# Varying a minibinder against a DUF4435 domain-containing protein

The target is a bacterial DUF4435 domain-containing protein.

Target sequence: MAPRTEIIKSKLLLAEGADTFYFFRAACEAFSVDDVQVMDFGGIKDLTTYLKALPLFPGYDKVDTIVIARDAEKNPSTAVSNVKRSLRQMDLPVPLDPFEFEGAAPRVAFVIFPGFRADAKDNTILSAGTLEDLCLEIVRDNTTFECVDQYLECLRSKGRKITRPHKTKLHSYLAGENDFVGLKIGEASRVGAWDWNHIRLTPFKDVIRAM

Starting binder sequence: SEDARRFKERLQEFLRDLVEDAEDGGDDEDTRRGNVRLVFQILLENRDFFQRKARERGEDPDSFNFDFLNEDDFSSGERALLRGAKAQLEAALQ

Computed backbone of the complex, before any changes:
């Protein structure tokens, strides 16, 4: 869904889809950042065309910072290359690395879900996956998530084949909370499902605060 | 108005670029639909903007329309995108 509002801030966070849009609006609120405007650029194949359209939105002339957010999907290197290609096609600054800013007028960065691998020594290796996988990492440290693991182990002991364990774990976790049952990630983000102080969010928080 | 003139110039450049990209990359239906949808969103947001500006000047915001985007000034490919987007805008405003 394309944005429905005039550009009213100088700092834009371009999110891929409604879940990511609401995730970042909740994140900005939680990080006490009120000068960033989150916008939904639609599907991944629409990024370049959306960037071409940005100058036609009212208020674009005030923009000095753009951050693009997308999933790594199966191959983080491909995701990075695709964002860089879109930026080059627009003659926008092209950051060397994700989570880092490049250029001026506008300054540009891009972030890749779920972020860096937890088992890497430095923040240098990206994980494959999506926003759902980041949310799973956030809730895995919660003591109530142990109940989710026990539930899934019980299902396996009864012969159930769990073919998508990370997605199943996340949805089982959300279903165990009265306020979150049946919610999509964007909806859950709006109602406080994630611990915004979780260490896995630090690279995203750092980019948002540096906007 | 100056805002309307600037918008028309930028829109025409954008439509021209979309038409050229479609010719170079080969047209497919998903790309055409996506382009029309995006032009629709551009019209919707600018309509809201121009209506607010009219209100600020004491004018009737409901009298605003895009007649200043005279289709004769656009190529056939550009007109197709513009017409498709205007149709979506009309449907959304019912």
């Amino acid at each position: 869904m394309a944005p429905r509002t005039e550009i009213i801030k100088s700092k834009l966070l371009l999110a891929e889809g409604a879940d990511t849009f609401y995730f970042f609006r909740a994140a900005c609120e939680a990080f006490s950042v009120d000068d960033v405007q989150v916008m939904d650029f639609g599907g991944i194949k629409d990024l370049t065309t959306y960037l071409k359209a940005l100058p036609l939105f009212p208020g674009y002339d005030k923009v000095d910072t753009i951050v693009i957010a997308r999933d790594a999907e199966k191959n983080p290197s491909t995701a990075v290359s695709n964002v860089k290609r879109s930026l080059r096609q627009m003659d926008l600054p092209v950051p060397l690395d994700p989570f880092e800013f490049e250029g001026a007028a506008p300054r540009v960065a891009f972030v890749i879900f779920p972020g860096f691998r937890a088992d890497a020594k430095d923040n240098t290796i990206l994980s494959a996956g999506t926003l759902e996988d980041l949310c799973l990492e956030i809730v895995r440290d919660n003591t109530t998530f142990e109940c989710v693991d026990q539930y899934l182990e019980c299902l396996r002991s009864k012969g159930r084949k769990i073919t998508r364990p990370h997605k199943t774990k996340l949805h089982s976790y959300l279903a165990g909370e009265n306020d979150f049952v049946g919610l999509k990630i964007g909806e859950a983000s709006r109602v406080g499902a994630w611990d915004w102080n979780h260490i896995r969010l630090t690279p995203f928080k750092d980019v948002i605060r540096a906007m | 108005s100056e805002d309307a003139r600037r918008f028309k110039e930028r829109l025409q450049e954008f439509l021209r670029d979309l038409v050229e990209d479609a010719e170079d990359g080969g047209d497919d239906e998903d790309t055409r639909r996506g382009n029309v949808r995006l032009v629709f969103q551009i019209l919707l947001e600018n309509r809201d903007f121009f209506q607010r500006k009219a209100r600020e000047r004491g004018e009737d915001p409901d009298s605003f329309n895009f007649d200043f985007l005279n289709e004769d000034d656009f190529s056939s490919g550009e007109r197709a995108l513009l017409r498709g987007a205007k149709a979506q805008l009309e449907a959304a405003l019912q």

All structures and outcomes here are computed rather than measured, with each effect drawn from a comparison of predicted interfaces.

## 1. Phe49 to Tyr

Problem: True or false: changing binder Phe49 to Tyr is predicted to improve on the starting design's binding?

Solution: True, and this variant becomes the best design so far. Either ring, on the binder's second helix, rests against target Pro58, so tyrosine keeps the aromatic contact while adding a hydroxyl. Nearby, binder Glu45 gains contact with target Glu6 and Pro58, which suggests a closer fit against these loops.

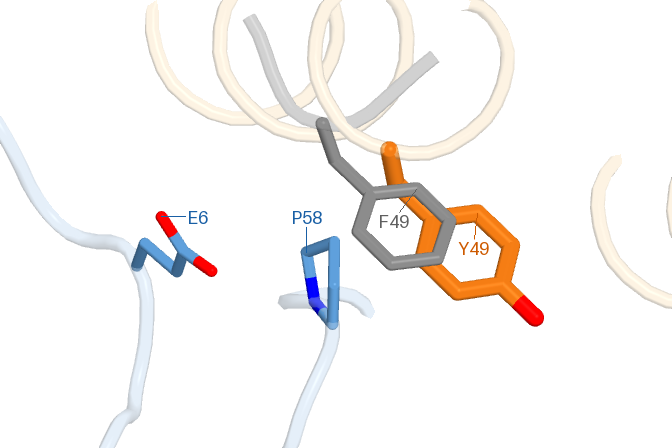
Phe49 to Tyr, with the old side chain gray, the new one orange, and target Glu6 and Pro58 blue. These views use one predicted model apiece and draw its polar contacts as dashes; only those that persist from model to model count as bonds in the text.

## 2. Asn46 to Gln and Asp67 to Ser

Problem: In what direction, if any, would binder Asn46 to Gln together with Asp67 to Ser move predicted binding?

Solution: Sharply downward, so neither is kept. Asn46, on the second helix, hydrogen-bonds to the backbone of target Leu56 and touches Pro58, whereas binder Asp67 lies in a loop with no steady target contact. The variant cannot be placed reliably on the target. The longer glutamine may fit poorly, but the two effects cannot be separated.

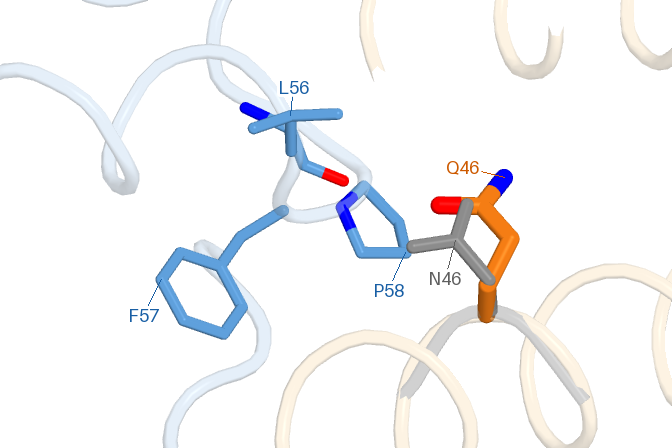
Asn46 to Gln, with target Leu56, Phe57 and Pro58.

## 3. Asn46 to Ile

Problem: What does binder Asn46 to Ile do to predicted binding?

Solution: It weakens it greatly, and Asn46 stays. Isoleucine's side chain cannot make the hydrogen bond to the backbone of target Leu56. That bond may matter in the present sequence, although the variant yields no trustworthy bound structure in which to check.

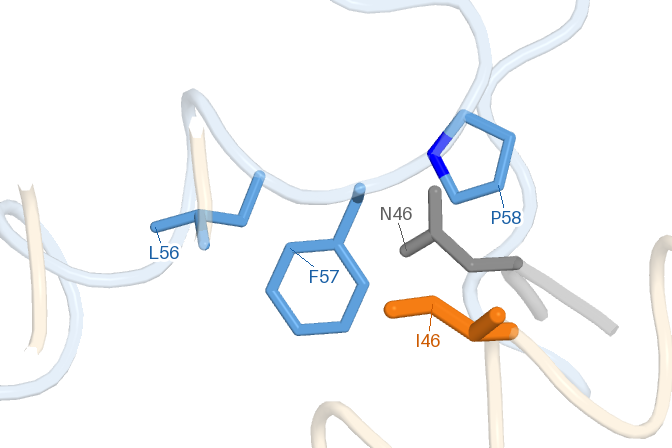
Asn46 to Ile, with target Leu56, Phe57 and Pro58.

## 4. Phe14 to Leu and Asn46 to Val

Problem: What is your call on binder Phe14 to Leu with Asn46 to Val: keep, cut, or indifferent?

Solution: Cut; modelled binding is far worse. Phe14, on the first helix, spans Thr49, Lys52, Ala53 and Leu56 of a target helix, while leucine reaches only Lys52 and Leu56. Binder Val46 holds no steady contact, and binder Glu45 loses target Pro58. Both substitutions thin the interface, so neither can take the blame alone.

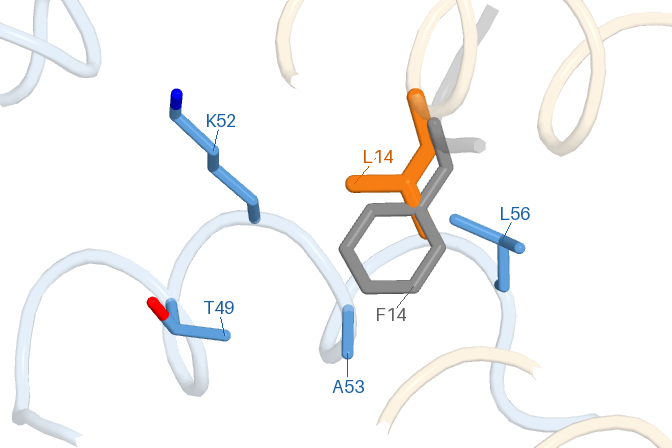
Phe14 to Leu, with target Thr49, Lys52, Ala53 and Leu56.

## 5. Glu45 to Ala

Problem: Can you identify the impact of binder Glu45 to Ala on predicted binding strength?

Solution: It increases, giving a new best design so far. Glu45, on the second helix, hydrogen-bonds to the backbone of target Thr5 and Glu6, but also brings its negative charge close to that of Glu6. Alanine retains only packing against target Thr5 and Phe57, and binder Phe7 loses target Leu56. Relief of charge repulsion plausibly outweighs these losses.

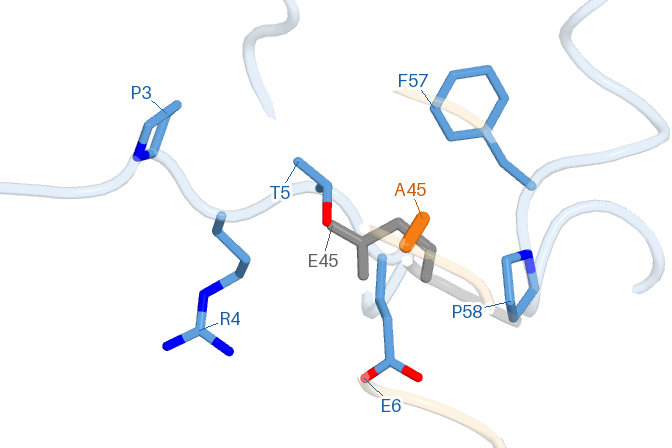
Glu45 to Ala, with target residues including Thr5, Glu6, Phe57 and Pro58.

## 6. Asn46 to Ile alongside Ala45

Problem: True or false: with Ala45 in place, binder Asn46 to Ile is expected to outperform the best design so far?

Solution: False, the two roughly tie in predicted binding, so Asn46 remains. Isoleucine gives up the hydrogen bond to target Leu56 but still meets Pro58. Binder Phe7 now reaches target Pro58 and the backbone of binder Gln41 bonds to target Thr5, while binder Arg10 leaves target Leu56. A substitution that is very costly beside Glu45 is thus tolerated beside Ala45.

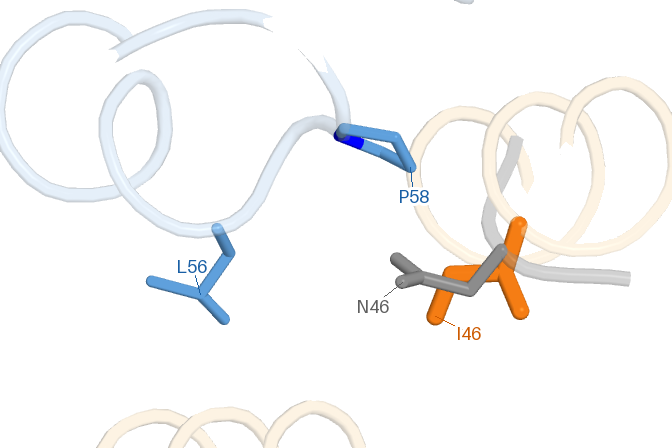
Asn46 to Ile, with target Leu56 and Pro58.

## 7. Leu38 to Asp

Problem: In what direction, if any, would binder Leu38 to Asp move computed binding?

Solution: Downward, so leucine stays. From the second helix, Leu38 lies against target Thr49, Tyr50 and Ala53. Aspartate instead touches target Ile44 and forms a salt bridge with Lys45. The binder shifts, and its Gln41 and Ile42 lose target Phe57. The new charge pair apparently cannot repay the lost nonpolar packing.

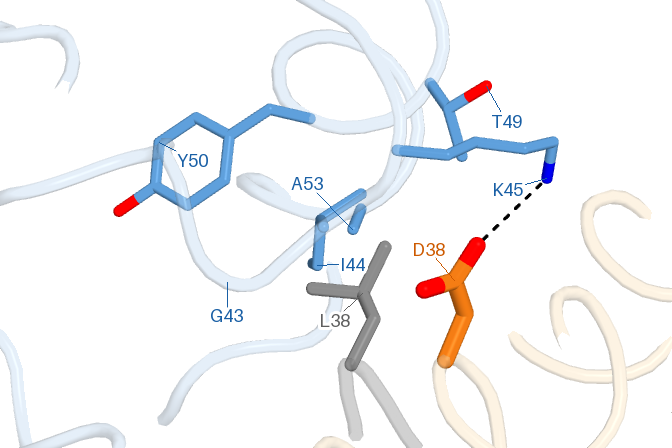
Leu38 to Asp, with target residues including Ile44, Lys45, Thr49, Tyr50 and Ala53.

## 8. Thr31 to Ser

Problem: What does binder Thr31 to Ser do to predicted binding?

Solution: Nothing notable, and the substitution is not kept. Thr31, on the second helix, only grazes target Lys45, while serine settles against it. Both side chains are small and carry a hydroxyl, so the missing methyl group probably matters little at this edge of the interface.

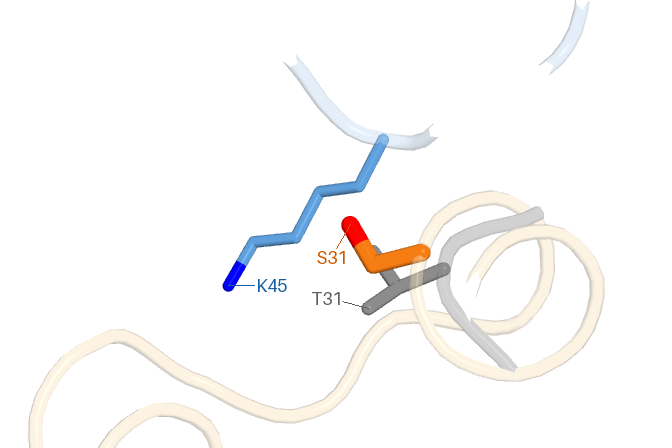
Thr31 to Ser, with target Lys45.

## 9. Phe14 to Ile

Problem: Keep, cut, or indifferent: where do you stand on binder Phe14 to Ile?

Solution: Cut; predicted binding worsens. Like leucine earlier, isoleucine holds target Lys52 and Leu56 but misses Thr49 and Ala53. Binder Leu18 picks up target Thr49, and binder Phe7 gains target Leu56 as binder Leu11 loses it. These adjustments seem a poor replacement for a broad aromatic ring.

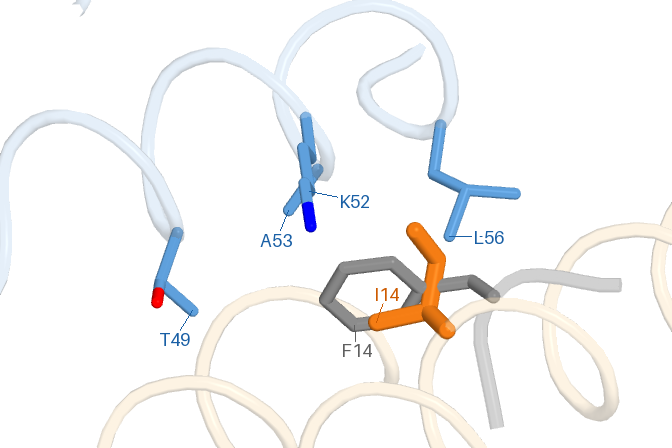
Phe14 to Ile, with target Thr49, Lys52, Ala53 and Leu56.

## 10. Arg10 to Ser and Asn46 to Ile

Problem: What impact do binder Arg10 to Ser and Asn46 to Ile together have on modelled binding strength?

Solution: It increases, and both join the best design so far. On the first helix, Arg10 leans on target Leu56, which serine merely brushes. Ile46 again meets target Pro58, as does binder Phe7, and the backbone of binder Gln41 bonds to target Thr5. Binder Leu38 also gains target Phe57. Since Ile46 alone ties in variant 6, Ser10 appears to contribute, perhaps by making room, though it may need Ile46 to do so.

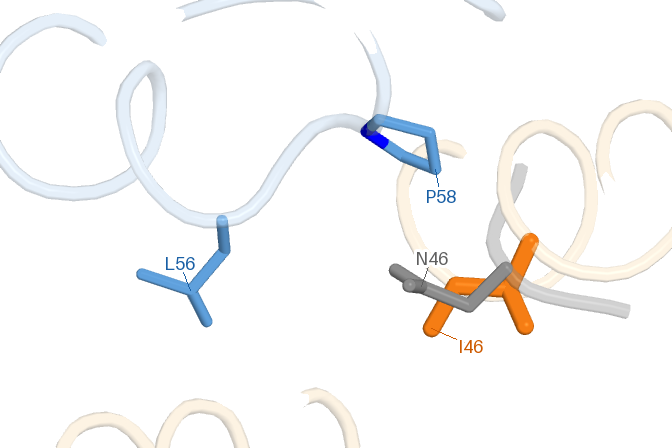
Asn46 to Ile, with target Leu56 and Pro58.

## 11. Ile46 to Met

Problem: True or false: binder Ile46 to Met is predicted to bind better than the best design so far?

Solution: False, it is predicted to fall far short, and Ile46 stays. Methionine still touches target Pro58, and binder Ser10 gains target Leu56. However, binder Phe7, Leu38 and Gln41 lose their packing against target Pro58, Phe57 and Thr5, respectively. The longer side chain may preserve its own contact while unsettling the surrounding fit.

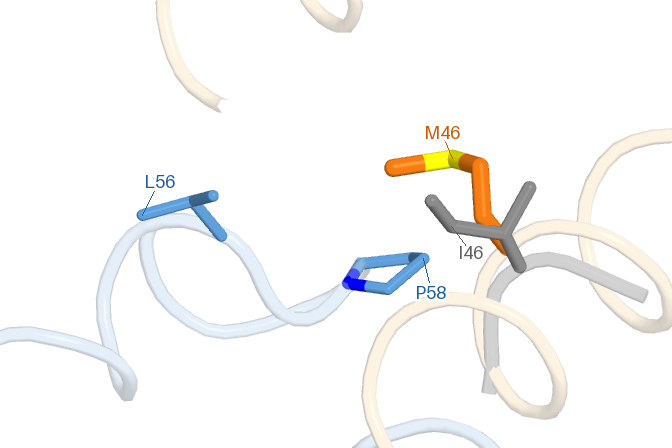
Ile46 to Met, with target Leu56 and Pro58.

## 12. Ala45 to Asn

Problem: Which way, if any, would binder Ala45 to Asn move expected binding?

Solution: Steeply downward, so alanine is retained. Ala45 now nestles among target Thr5, Glu6, Phe57 and Pro58, with its backbone hydrogen-bonded to Thr5. With asparagine, no dependable binding arrangement emerges. Because asparagine is neutral, charge cannot be the whole story here; the site may also disfavor larger polar groups.

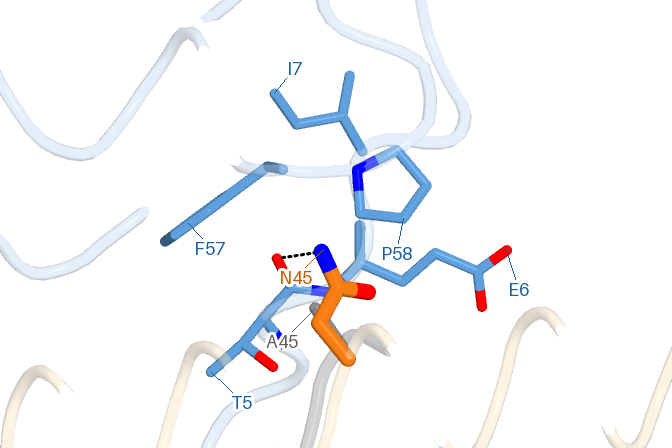
Ala45 to Asn, with target Thr5, Glu6, Ile7, Phe57 and Pro58.

## 13. Ile42 to Val

Problem: What does binder Ile42 to Val do to computed binding?

Solution: It weakens it, and the variant is set aside. Both side chains reach from the second helix to target Leu56 and Phe57. With valine, though, binder Leu38 loses target Phe57 and binder Ala45 loses target Pro58. Isoleucine's extra carbon may help seat this stretch of helix.

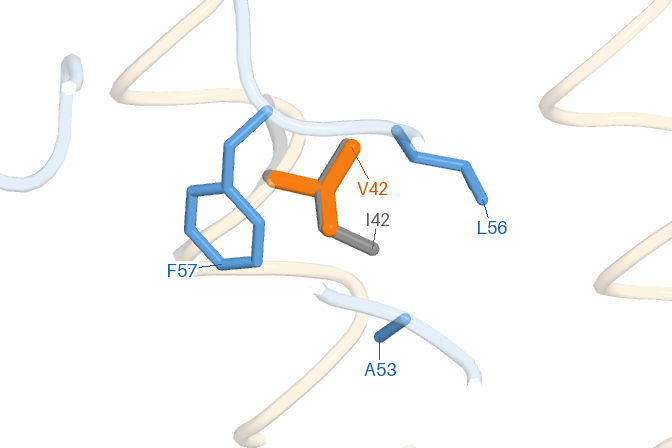
Ile42 to Val, with target Ala53, Leu56 and Phe57.

## 14. Phe14 to Gln

Problem: What is your call on binder Phe14 to Gln: keep, cut, or indifferent?

Solution: Cut; predicted binding worsens greatly. The ring covering target Thr49, Lys52, Ala53 and Leu56 is gone, and the binder's placement becomes uncertain. Flexible, polar glutamine is presumably ill suited to covering this largely nonpolar patch.

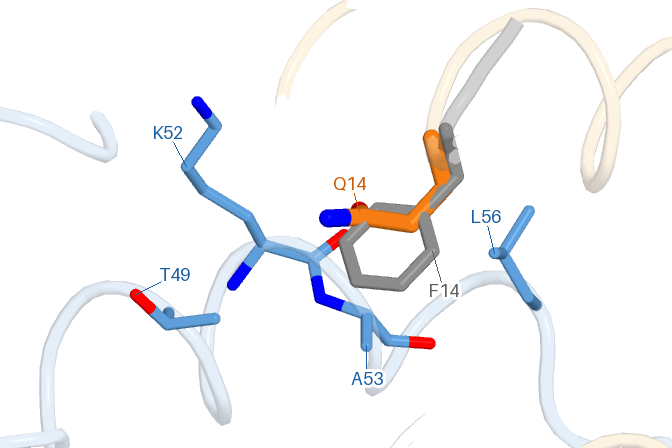
Phe14 to Gln, with target Thr49, Lys52, Ala53 and Leu56.

## 15. Leu11 to Ile

Problem: Can you identify the impact of binder Leu11 to Ile on predicted binding strength?

Solution: It is essentially unaffected, and Leu11 stays. This first-helix leucine rests on target Leu56, which isoleucine only skims. Binder Phe14 and Ile42 also cover that residue, which may explain why the looser contact costs so little.

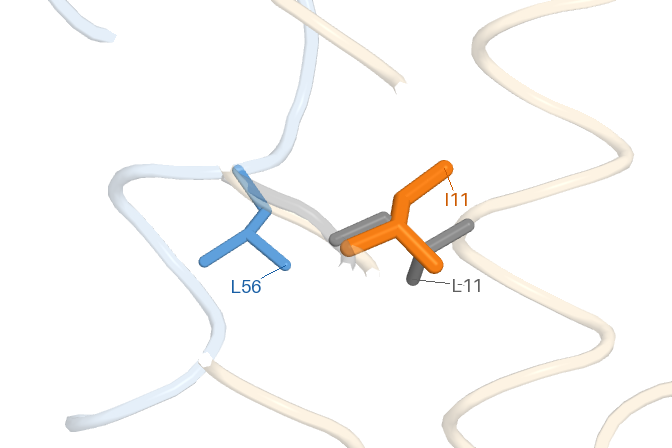
Leu11 to Ile, with target Leu56.

## What this target wants from a binder

The best design overall combines Arg10 to Ser, Glu45 to Ala, Asn46 to Ile and Phe49 to Tyr. It is predicted to bind far better than the start, with a confidently modelled interface.

Final binder sequence: SEDARRFKESLQEFLRDLVEDAEDGGDDEDTRRGNVRLVFQILLAIRDYFQRKARERGEDPDSFNFDFLNEDDFSSGERALLRGAKAQLEAALQ

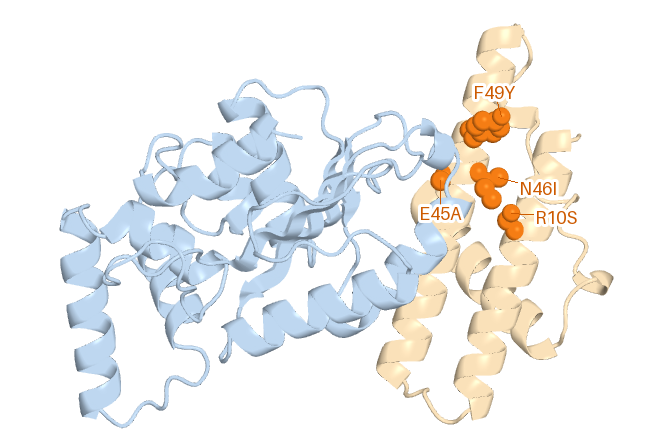
The final complex, with the target pale blue, the binder pale orange and the side chains that differ from the start as orange spheres.

The predictions favor nonpolar coverage of the target surface from Thr49 to Pro58. On the binder, that means an aromatic ring at position 14, leucine at 38 and isoleucine at 42. Binder position 45 does best with a small alanine, while tyrosine at 49 and isoleucine at 46 join Phe7 around target Pro58. Ile46 is favored only in the company of Ala45 and Ser10.

Around this core, binder Gln41 hydrogen-bonds to target Thr5 and Asp40, and binder Arg37 and Arg52 form salt bridges with target Asp40 and Glu6, respectively, though no variant tests these positions. Binder positions 11 and 31 tolerate the conservative substitutions tried.

The predictions argue against removing the binder's ring at 14, placing a negative charge at 38, shortening the side chain at 42, using glutamate or asparagine at 45, or lengthening 46 to methionine.